# Tuning the side chains of a helical minibinder against an Id-2-related protein

The target was a DNA-binding protein inhibitor Id-2-related protein from Pseudomonadaceae, possibly a single domain of it: MSLTAEEIDDINLLIQYDLANTQAGLKIHQREASATTVETAARLHHRGLTTMDDGGYLTSLGLEAAEHAQALVTILRAK

The starting binder had 92 residues: NKSGKSPPEQIKDIAEELEKKLEENIDKSREVLDEIFDETMEKVKKVVDENEFSEEELKYLEMFASKMVLMMTDAKAKLEELQAEEEEEENN

Backbone model:
Amino acid sequence: MSLTAEEIDDINLLIQYDLANTQAGLKIHQREASATTVETAARLHHRGLTTMDDGGYLTSLGLEAAEHAQALVTILRAK
Amino acid sequence: NKSGKSPPEQIKDIAEELEKKLEENIDKSREVLDEIFDETMEKVKKVVDENEFSEEELKYLEMFASKMVLMMTDAKAKLEELQAEEEEEENN
Repeated sequence: MSLTAEEIDDINLLIQYDLANTQAGLKIHQREASATTVETAARLHHRGLTTMDDGGYLTSLGLEAAEHAQALVTILRAK
Repeated sequence: NKSGKSPPEQIKDIAEELEKKLEENIDKSREVLDEIFDETMEKVKKVVDENEFSEEELKYLEMFASKMVLMMTDAKAKLEELQAEEEEEENN
């Protein structure tokens, strides 16, 4: 099993979406953001998790992934 | 039942078990994949609740947790592809 920093970046961007208000979305300003953030947003879109390669909205699959990510973050922060 | 495994080793084992179960069940159903992930979450929660983690161990935990979420996501995406193919075949 291979572990990468990119996977942490993917989860960290996913959890920035507001799961209580999915119409809020997210916008990545590609000319101002770090290369890491721009690449992460593109990976999420390529995986089918978001509607645009610069943020947009979570797809149905993306919402499930973000919910799973949030559940794990909650477990990790519990003590 | 005392394996002597460190908490990072226990989490690694859980992630490897998840990977295997997802591969074995990729063609089943969303409910089966959801059950597998829920069982995985309960195992992770037990390890986290029963142990203390150094700062380095917490980094490992975050890495494995991220991997588990993405493995589950990839499995769900693959299942959706298989189900879409079945629907198209039914319409022919």

## The site

The binder's helix 3 lay across the target's N-terminal region (Met1, Leu3, Glu7, Ile8, Ile11) and its C-terminal helix (Leu61 to Leu76), and made salt bridges to the target's Glu7, Arg47 and Glu64. Binder helix 2 met the target's His68, Leu72 and Ile75, while helix 1 reached its Met1.

Every structure and effect on binding here came from a prediction model, so each is a plausible estimate and none a measurement. Each step mutated the parent sequence, the best design up to that point, and was compared with it.

## Helix 2 and the edges of the site

In step 1, Asp34Asn and Met41Ala together were predicted to improve binding. The binder's Met41 had rested against the target's Leu72 and Ile75, which the small alanine only grazed. However, the binder's Phe37 now reached the target's Ala71 and Leu72, and binder Met68 also met Leu72, so removing bulk may have let the neighbors settle closer. Asn34 brushed the target's His68, where aspartate had made no lasting contact. Neither mutation was tested alone, and both entered the parent sequence.

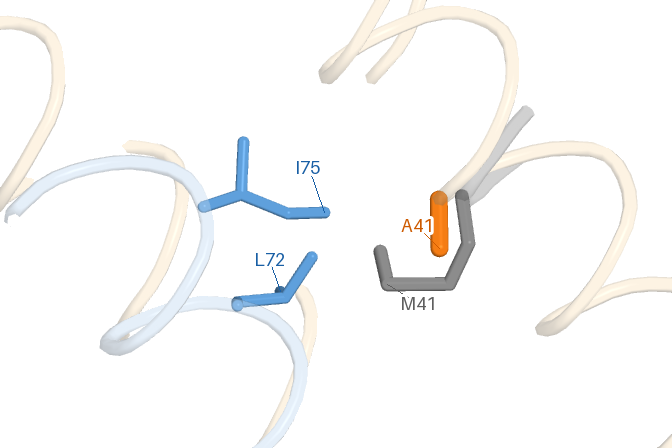
Met41Ala beside the target's Leu72 and Ile75, with the old side chain in gray, the new one in orange and target residues in blue. Dashes in these pictures mark polar contacts in a single prediction; the text counts only contacts that most of the models share.

Step 2, Lys67Glu, was predicted to impair binding and was dropped. The binder's lysine had formed a salt bridge with the target's Glu7 and lain along its Met1 and Leu3. Glutamate put a negative charge beside Glu7, and the binder's Ala15, Glu19 and Phe64 all lost Met1. Repulsion probably loosened the hold on the target's N-terminus.

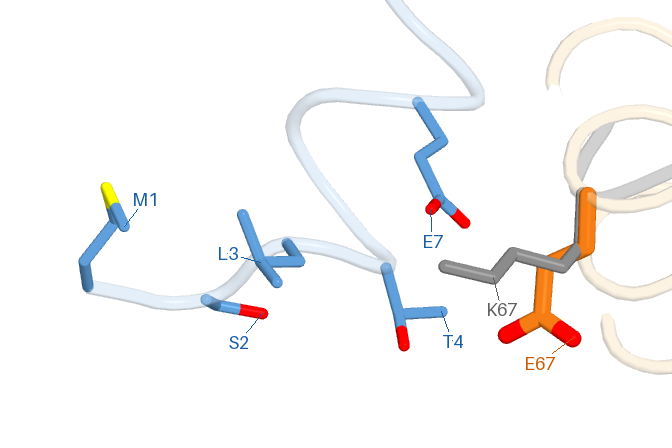
Lys67Glu with the target's Met1, Ser2, Leu3, Thr4 and Glu7.

The pair in step 3, Asp49Glu and Glu52Asp, left predicted binding about the same, and the parent sequence stayed. Both binder positions lost a faint contact with the target's Lys79. Elsewhere, binder Arg30 gained the target's Glu64 while binder Lys76 left its His68. Side-chain length seemed to matter little for these acids at the rim.

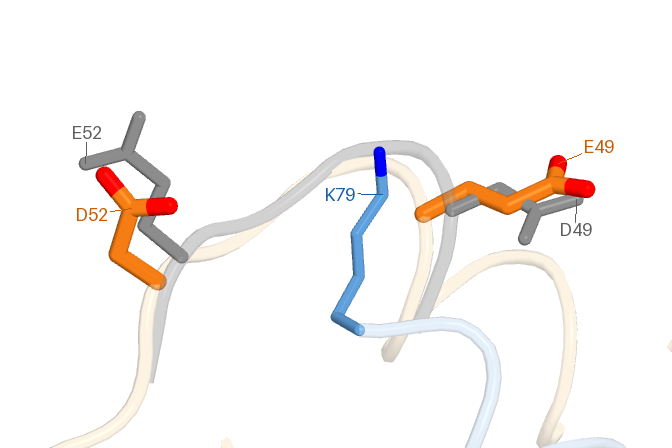
Asp49Glu and Glu52Asp near the target's Lys79.

Lys45Arg, in step 4, was neither favored nor disfavored by the calculation and was not kept. Arginine leaned on the target's Ile75 as lysine had, plausibly because both offer a flexible hydrocarbon stem. Binder Lys59 picked up the target's Ile8, and binder Lys76 again left His68.

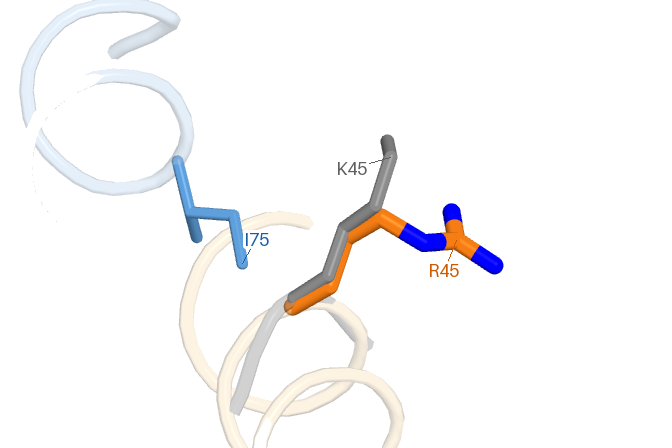
Lys45Arg against the target's Ile75.

For step 5, Phe37Met with Leu61Met, the calculation favored the variant. The binder's Met37 kept the ring's contacts with the target's His68 and Leu72 but gave up Ala71, and binder Met61 stayed on the target's Leu76. The binder's Val48 and Leu58 now joined it there, and its Phe53 reached the target's Lys79, although some contacts with the target's Leu3 and His68 disappeared. Flexible methionines may have allowed a closer fit at the target's C-terminal end. Both were carried forward, their separate contributions unknown.

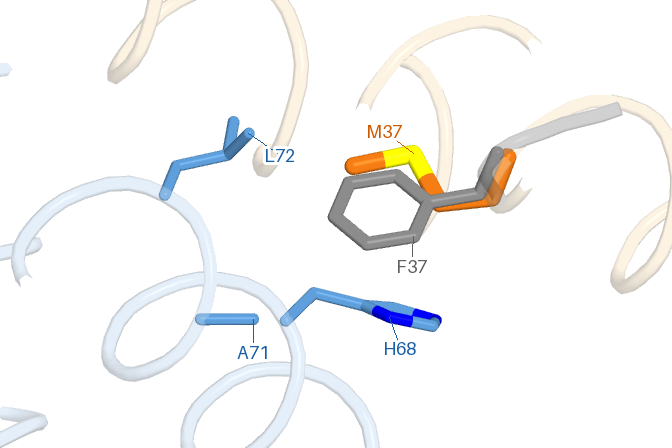
Phe37Met with the target's His68, Ala71 and Leu72.

## Helix 3 and its neighbors

Step 6 combined Ala65Phe and Ser66Thr, which were predicted to impair binding severely. The model could no longer place the binder reliably, so any explanation had to rest on the parent sequence. There, binder Ala65 faced the target's Leu72, and binder Ser66 sat among its Glu7, Ile8 and Ile11. An aromatic ring or an added methyl group could have crowded these spots.

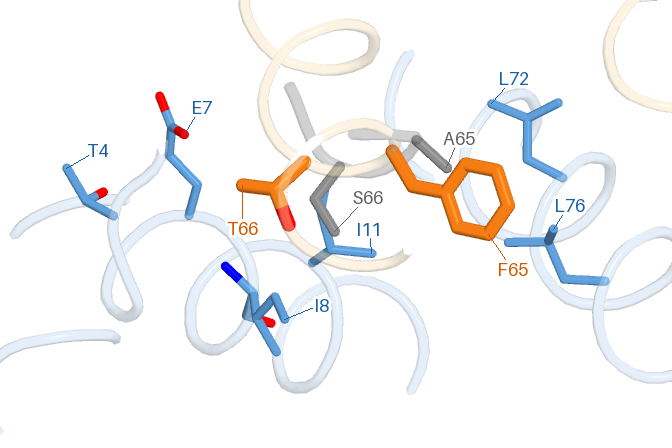
Ala65Phe and Ser66Thr laid onto the parent's pose, with the target's Thr4, Glu7, Ile8, Ile11, Leu72 and Leu76.

In step 7, Asn51Lys and Met63Pro were strongly disfavored by the calculation, leaving the binding mode uncertain. The binder's Asn51 had hydrogen-bonded to the target's Lys79 through the backbone, and its Met63 had covered the target's Leu3 and Ile8. Proline shortens that hydrophobic reach and lacks the amide hydrogen a helix needs. It was the likelier cause, though the added positive charge near Lys79 could have contributed.

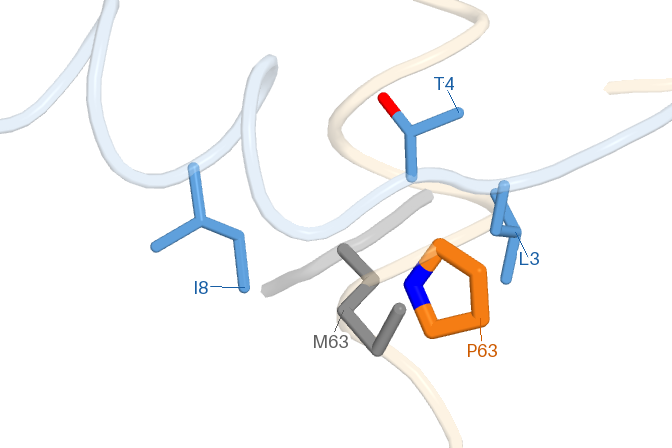
Met63Pro laid onto the parent's pose, with the target's Leu3, Thr4 and Ile8.

Met37Gln alone, in step 8, was predicted to impair binding greatly, and no dependable complex emerged. The binder's methionine had lain against the target's His68 and Leu72. Glutamine is similar in length but ends in a polar amide, which is costly to bury without hydrogen-bond partners. Since phenylalanine had also been accommodated, the position appeared to need hydrophobic character.

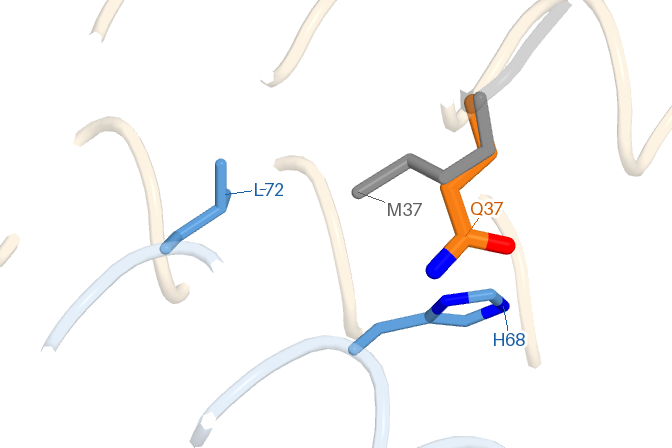
Met37Gln laid onto the parent's pose, with the target's His68 and Leu72.

Step 9 brought Met71Ala and Asp74Glu, and the calculation heavily disfavored them, giving no trustworthy placement. In the parent sequence, binder Met71 touched the target's Met1 and binder Asp74 paired with its Arg47. Alanine may have left Met1 poorly covered, or the longer glutamate may have upset the salt bridge despite keeping the charge. The parent sequence from step 5 still stood.

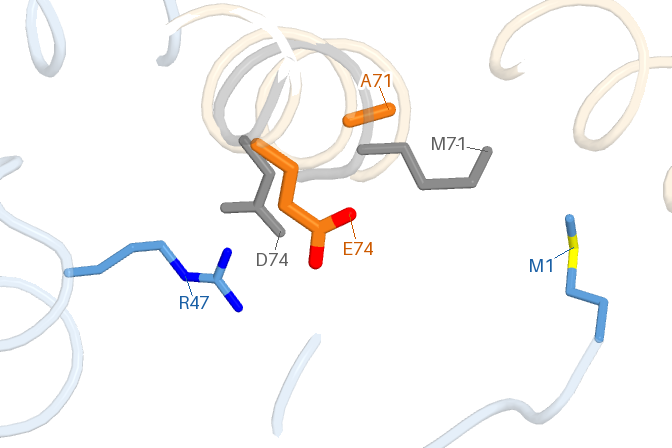
Met71Ala and Asp74Glu laid onto the parent's pose, with the target's Met1 and Arg47.

## Around the target's two termini

Step 10, Glu16Val, made no appreciable difference to predicted binding and was set aside. Both the old and the new binder side chain only skimmed the target's Met1, so the hydrophobic valine presumably had little to bury.

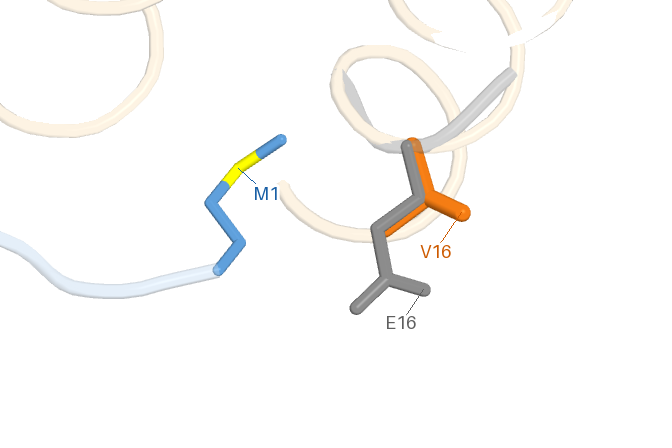
Glu16Val near the target's Met1.

With Met37Leu and Lys67Thr, step 11 was predicted to impair binding sharply, and the docking became unreliable. Threonine could not replace the salt bridge from binder Lys67 to the target's Glu7, and probably could not reach its Met1. Branched leucine might also have fitted the target's His68 and Leu72 less well than methionine. Even the charge reversal in step 2 had cost less, so the loss of lysine may not have been the whole explanation.

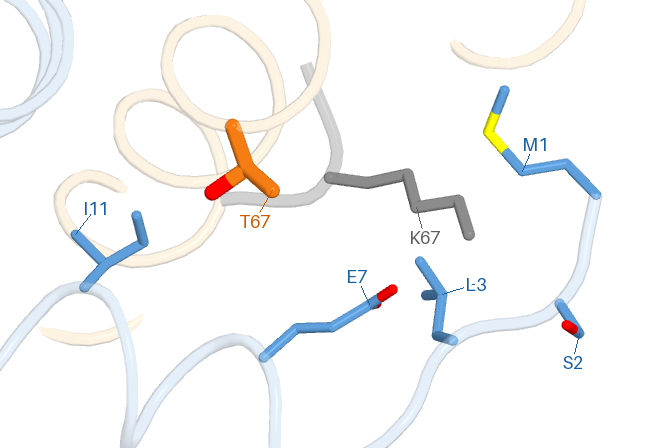
Lys67Thr laid onto the parent's pose, with the target's Met1, Ser2, Leu3, Glu7 and Ile11.

Ala15Gly and Glu52His, in step 12, were disfavored by the calculation and discarded. The binder's Ala15 had pressed against the target's Met1, whereas glycine hardly reached it, and glycine also tends to destabilize helices. Binder His52 lost the light contact with the target's Lys79, but so had aspartate in step 3 without evident cost, which pointed tentatively to glycine. A new contact between binder Tyr60 and the target's Leu3 did not make up the difference.

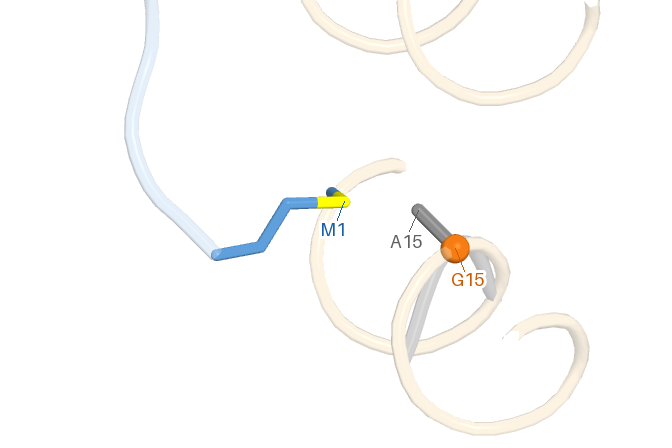
Ala15Gly beside the target's Met1.

Step 13 paired Glu52Arg with Glu62Lys and was predicted to impair binding drastically, with no credible arrangement of the two chains. The binder's Glu62 had touched the target's Leu76 and formed a salt bridge with its Arg77, while binder Glu52 lay near the target's Lys79. Both mutations thus brought positive charge toward a basic end of the target, making repulsion a likely cause.

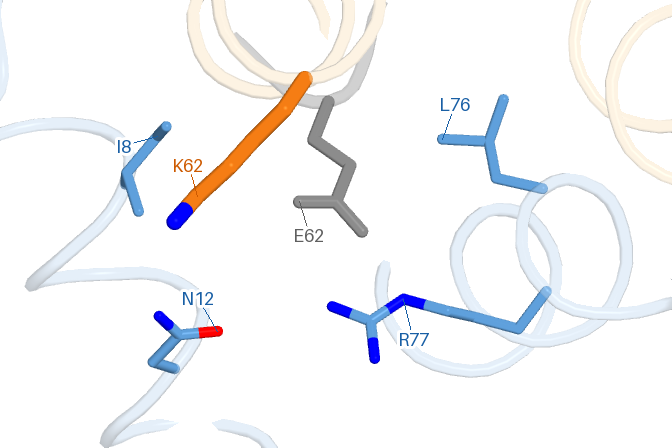
Glu62Lys laid onto the parent's pose, with the target's Ile8, Asn12, Leu76 and Arg77.

## Along the target's C-terminal helix

In step 14, the calculation strongly disfavored Val69Trp with Leu70Phe and found no convincing complex. The binder's Val69 had nestled among the target's Ile11, Ala65, His68 and Ala69, and its Leu70 had met the target's Glu7, Ile11 and Arg47. This central patch probably had no room for one or both aromatic rings.

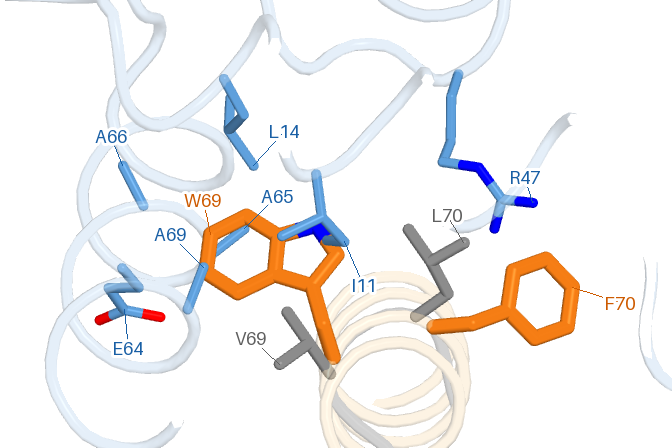
Val69Trp and Leu70Phe laid onto the parent's pose, with the target's Ile11, Leu14, Arg47, Glu64, Ala65, Ala66 and Ala69.

Step 15, the single mutation Lys45Trp, was predicted to impair binding severely, and the binder's position was left in doubt. Lysine and arginine had both lain against the target's Ile75. Tryptophan's broad, rigid ring may have been unable to bend around that residue, although loss of the positive charge could also have mattered.

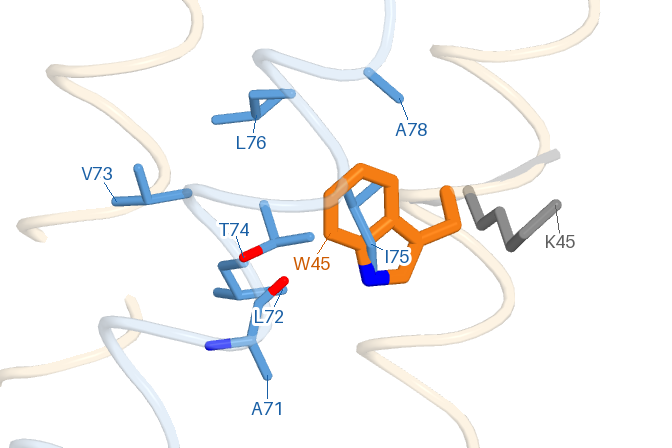
Lys45Trp laid onto the parent's pose, with the target's Ala71 through Leu76 and Ala78.

Glu19Tyr and Asp49Gly, in step 16, left predicted binding essentially unchanged and were not retained. The binder's Tyr19 lost the contact that glutamate had made with the target's Met1, and Gly49 remained in marginal contact with the target's Lys79. Unless their effects canceled, neither original side chain contributed much.

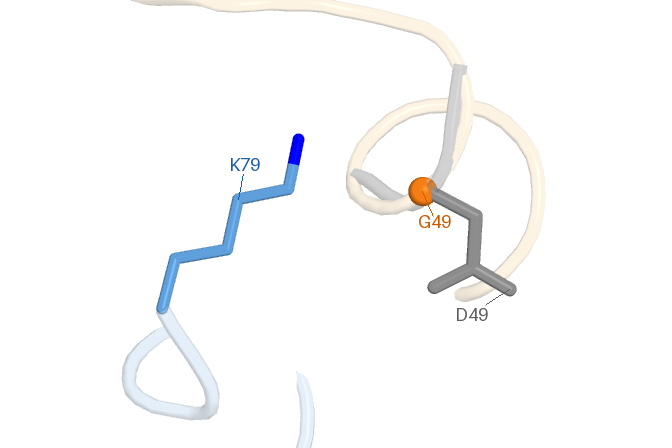
Asp49Gly near the target's Lys79.

Step 17, Glu62Asp, was predicted to improve binding and joined the parent sequence. The binder's aspartate kept the salt bridge to the target's Arg77 but no longer touched its Leu76, and binder Leu58 gained a contact with Arg77. The shorter acid may have held the arginine where the leucine could reach it.

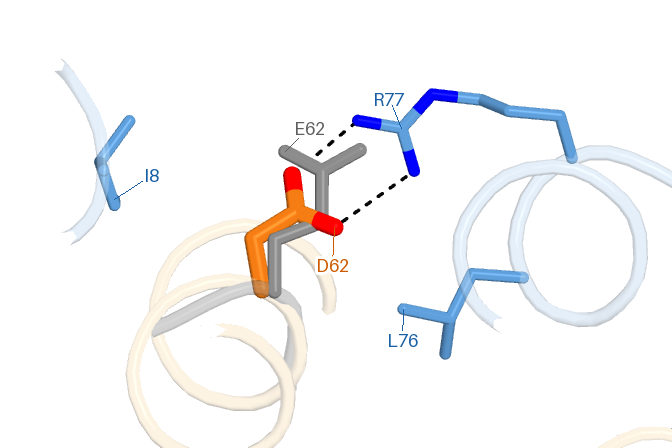
Glu62Asp with the target's Ile8, Leu76 and Arg77.

## What the target asks of a binder

The best design carried Asp34Asn, Phe37Met, Met41Ala, Leu61Met and Glu62Asp. It had a confidently modeled interface and was predicted to bind far better than the starting binder.

Its sequence was: NKSGKSPPEQIKDIAEELEKKLEENIDKSREVLNEIMDETAEKVKKVVDENEFSEEELKYMDMFASKMVLMMTDAKAKLEELQAEEEEEENN

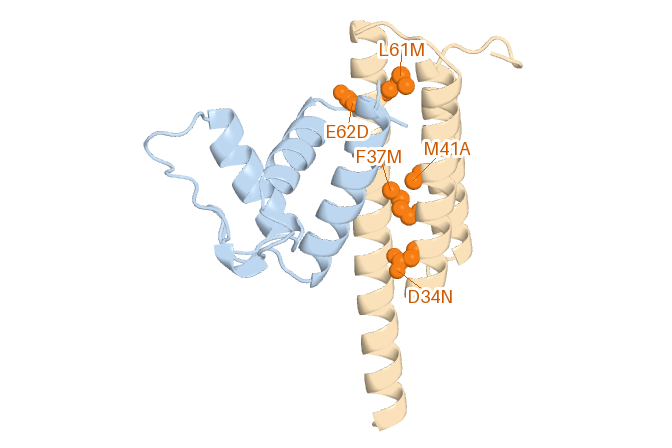
The final complex, with the target in pale blue, the binder in pale orange and the side chains that differ from the start as orange spheres.

The predictions favored a close hydrophobic fit along the target's C-terminal helix. Binder position 37 needed a nonpolar side chain against the target's His68 and Leu72, and position 45 a long, flexible basic one against Ile75. Binder Val48, Leu58 and Met61 gathered around the target's Leu76, and Ala41 and Met61 each arrived in a favored pair. In the center, the calculation preferred the compact Ala65, Ser66, Val69 and Leu70 of binder helix 3 to the bulkier pairs tried, while binder Ala15, Met63, Phe64 and Met71 covered the target's N-terminus.

Around that core, the predictions favored complementary charges: binder Lys67 for the target's Glu7, and an acid at binder position 62, preferably aspartate, for its Arg77. Binder Asp74 also paired with the target's Arg47, and binder Arg30 and Lys76 with its Glu64. Binder positions 16, 19 and 49 tolerated the changes tried without computed gain.

The clearest things to avoid were a polar amide at binder position 37, tryptophan at 45 and an acid at 67. The paired mutations also argued against aromatic bulk in the center, proline or glycine at helical contact positions, and positive charge facing the target's Arg77 and Lys79.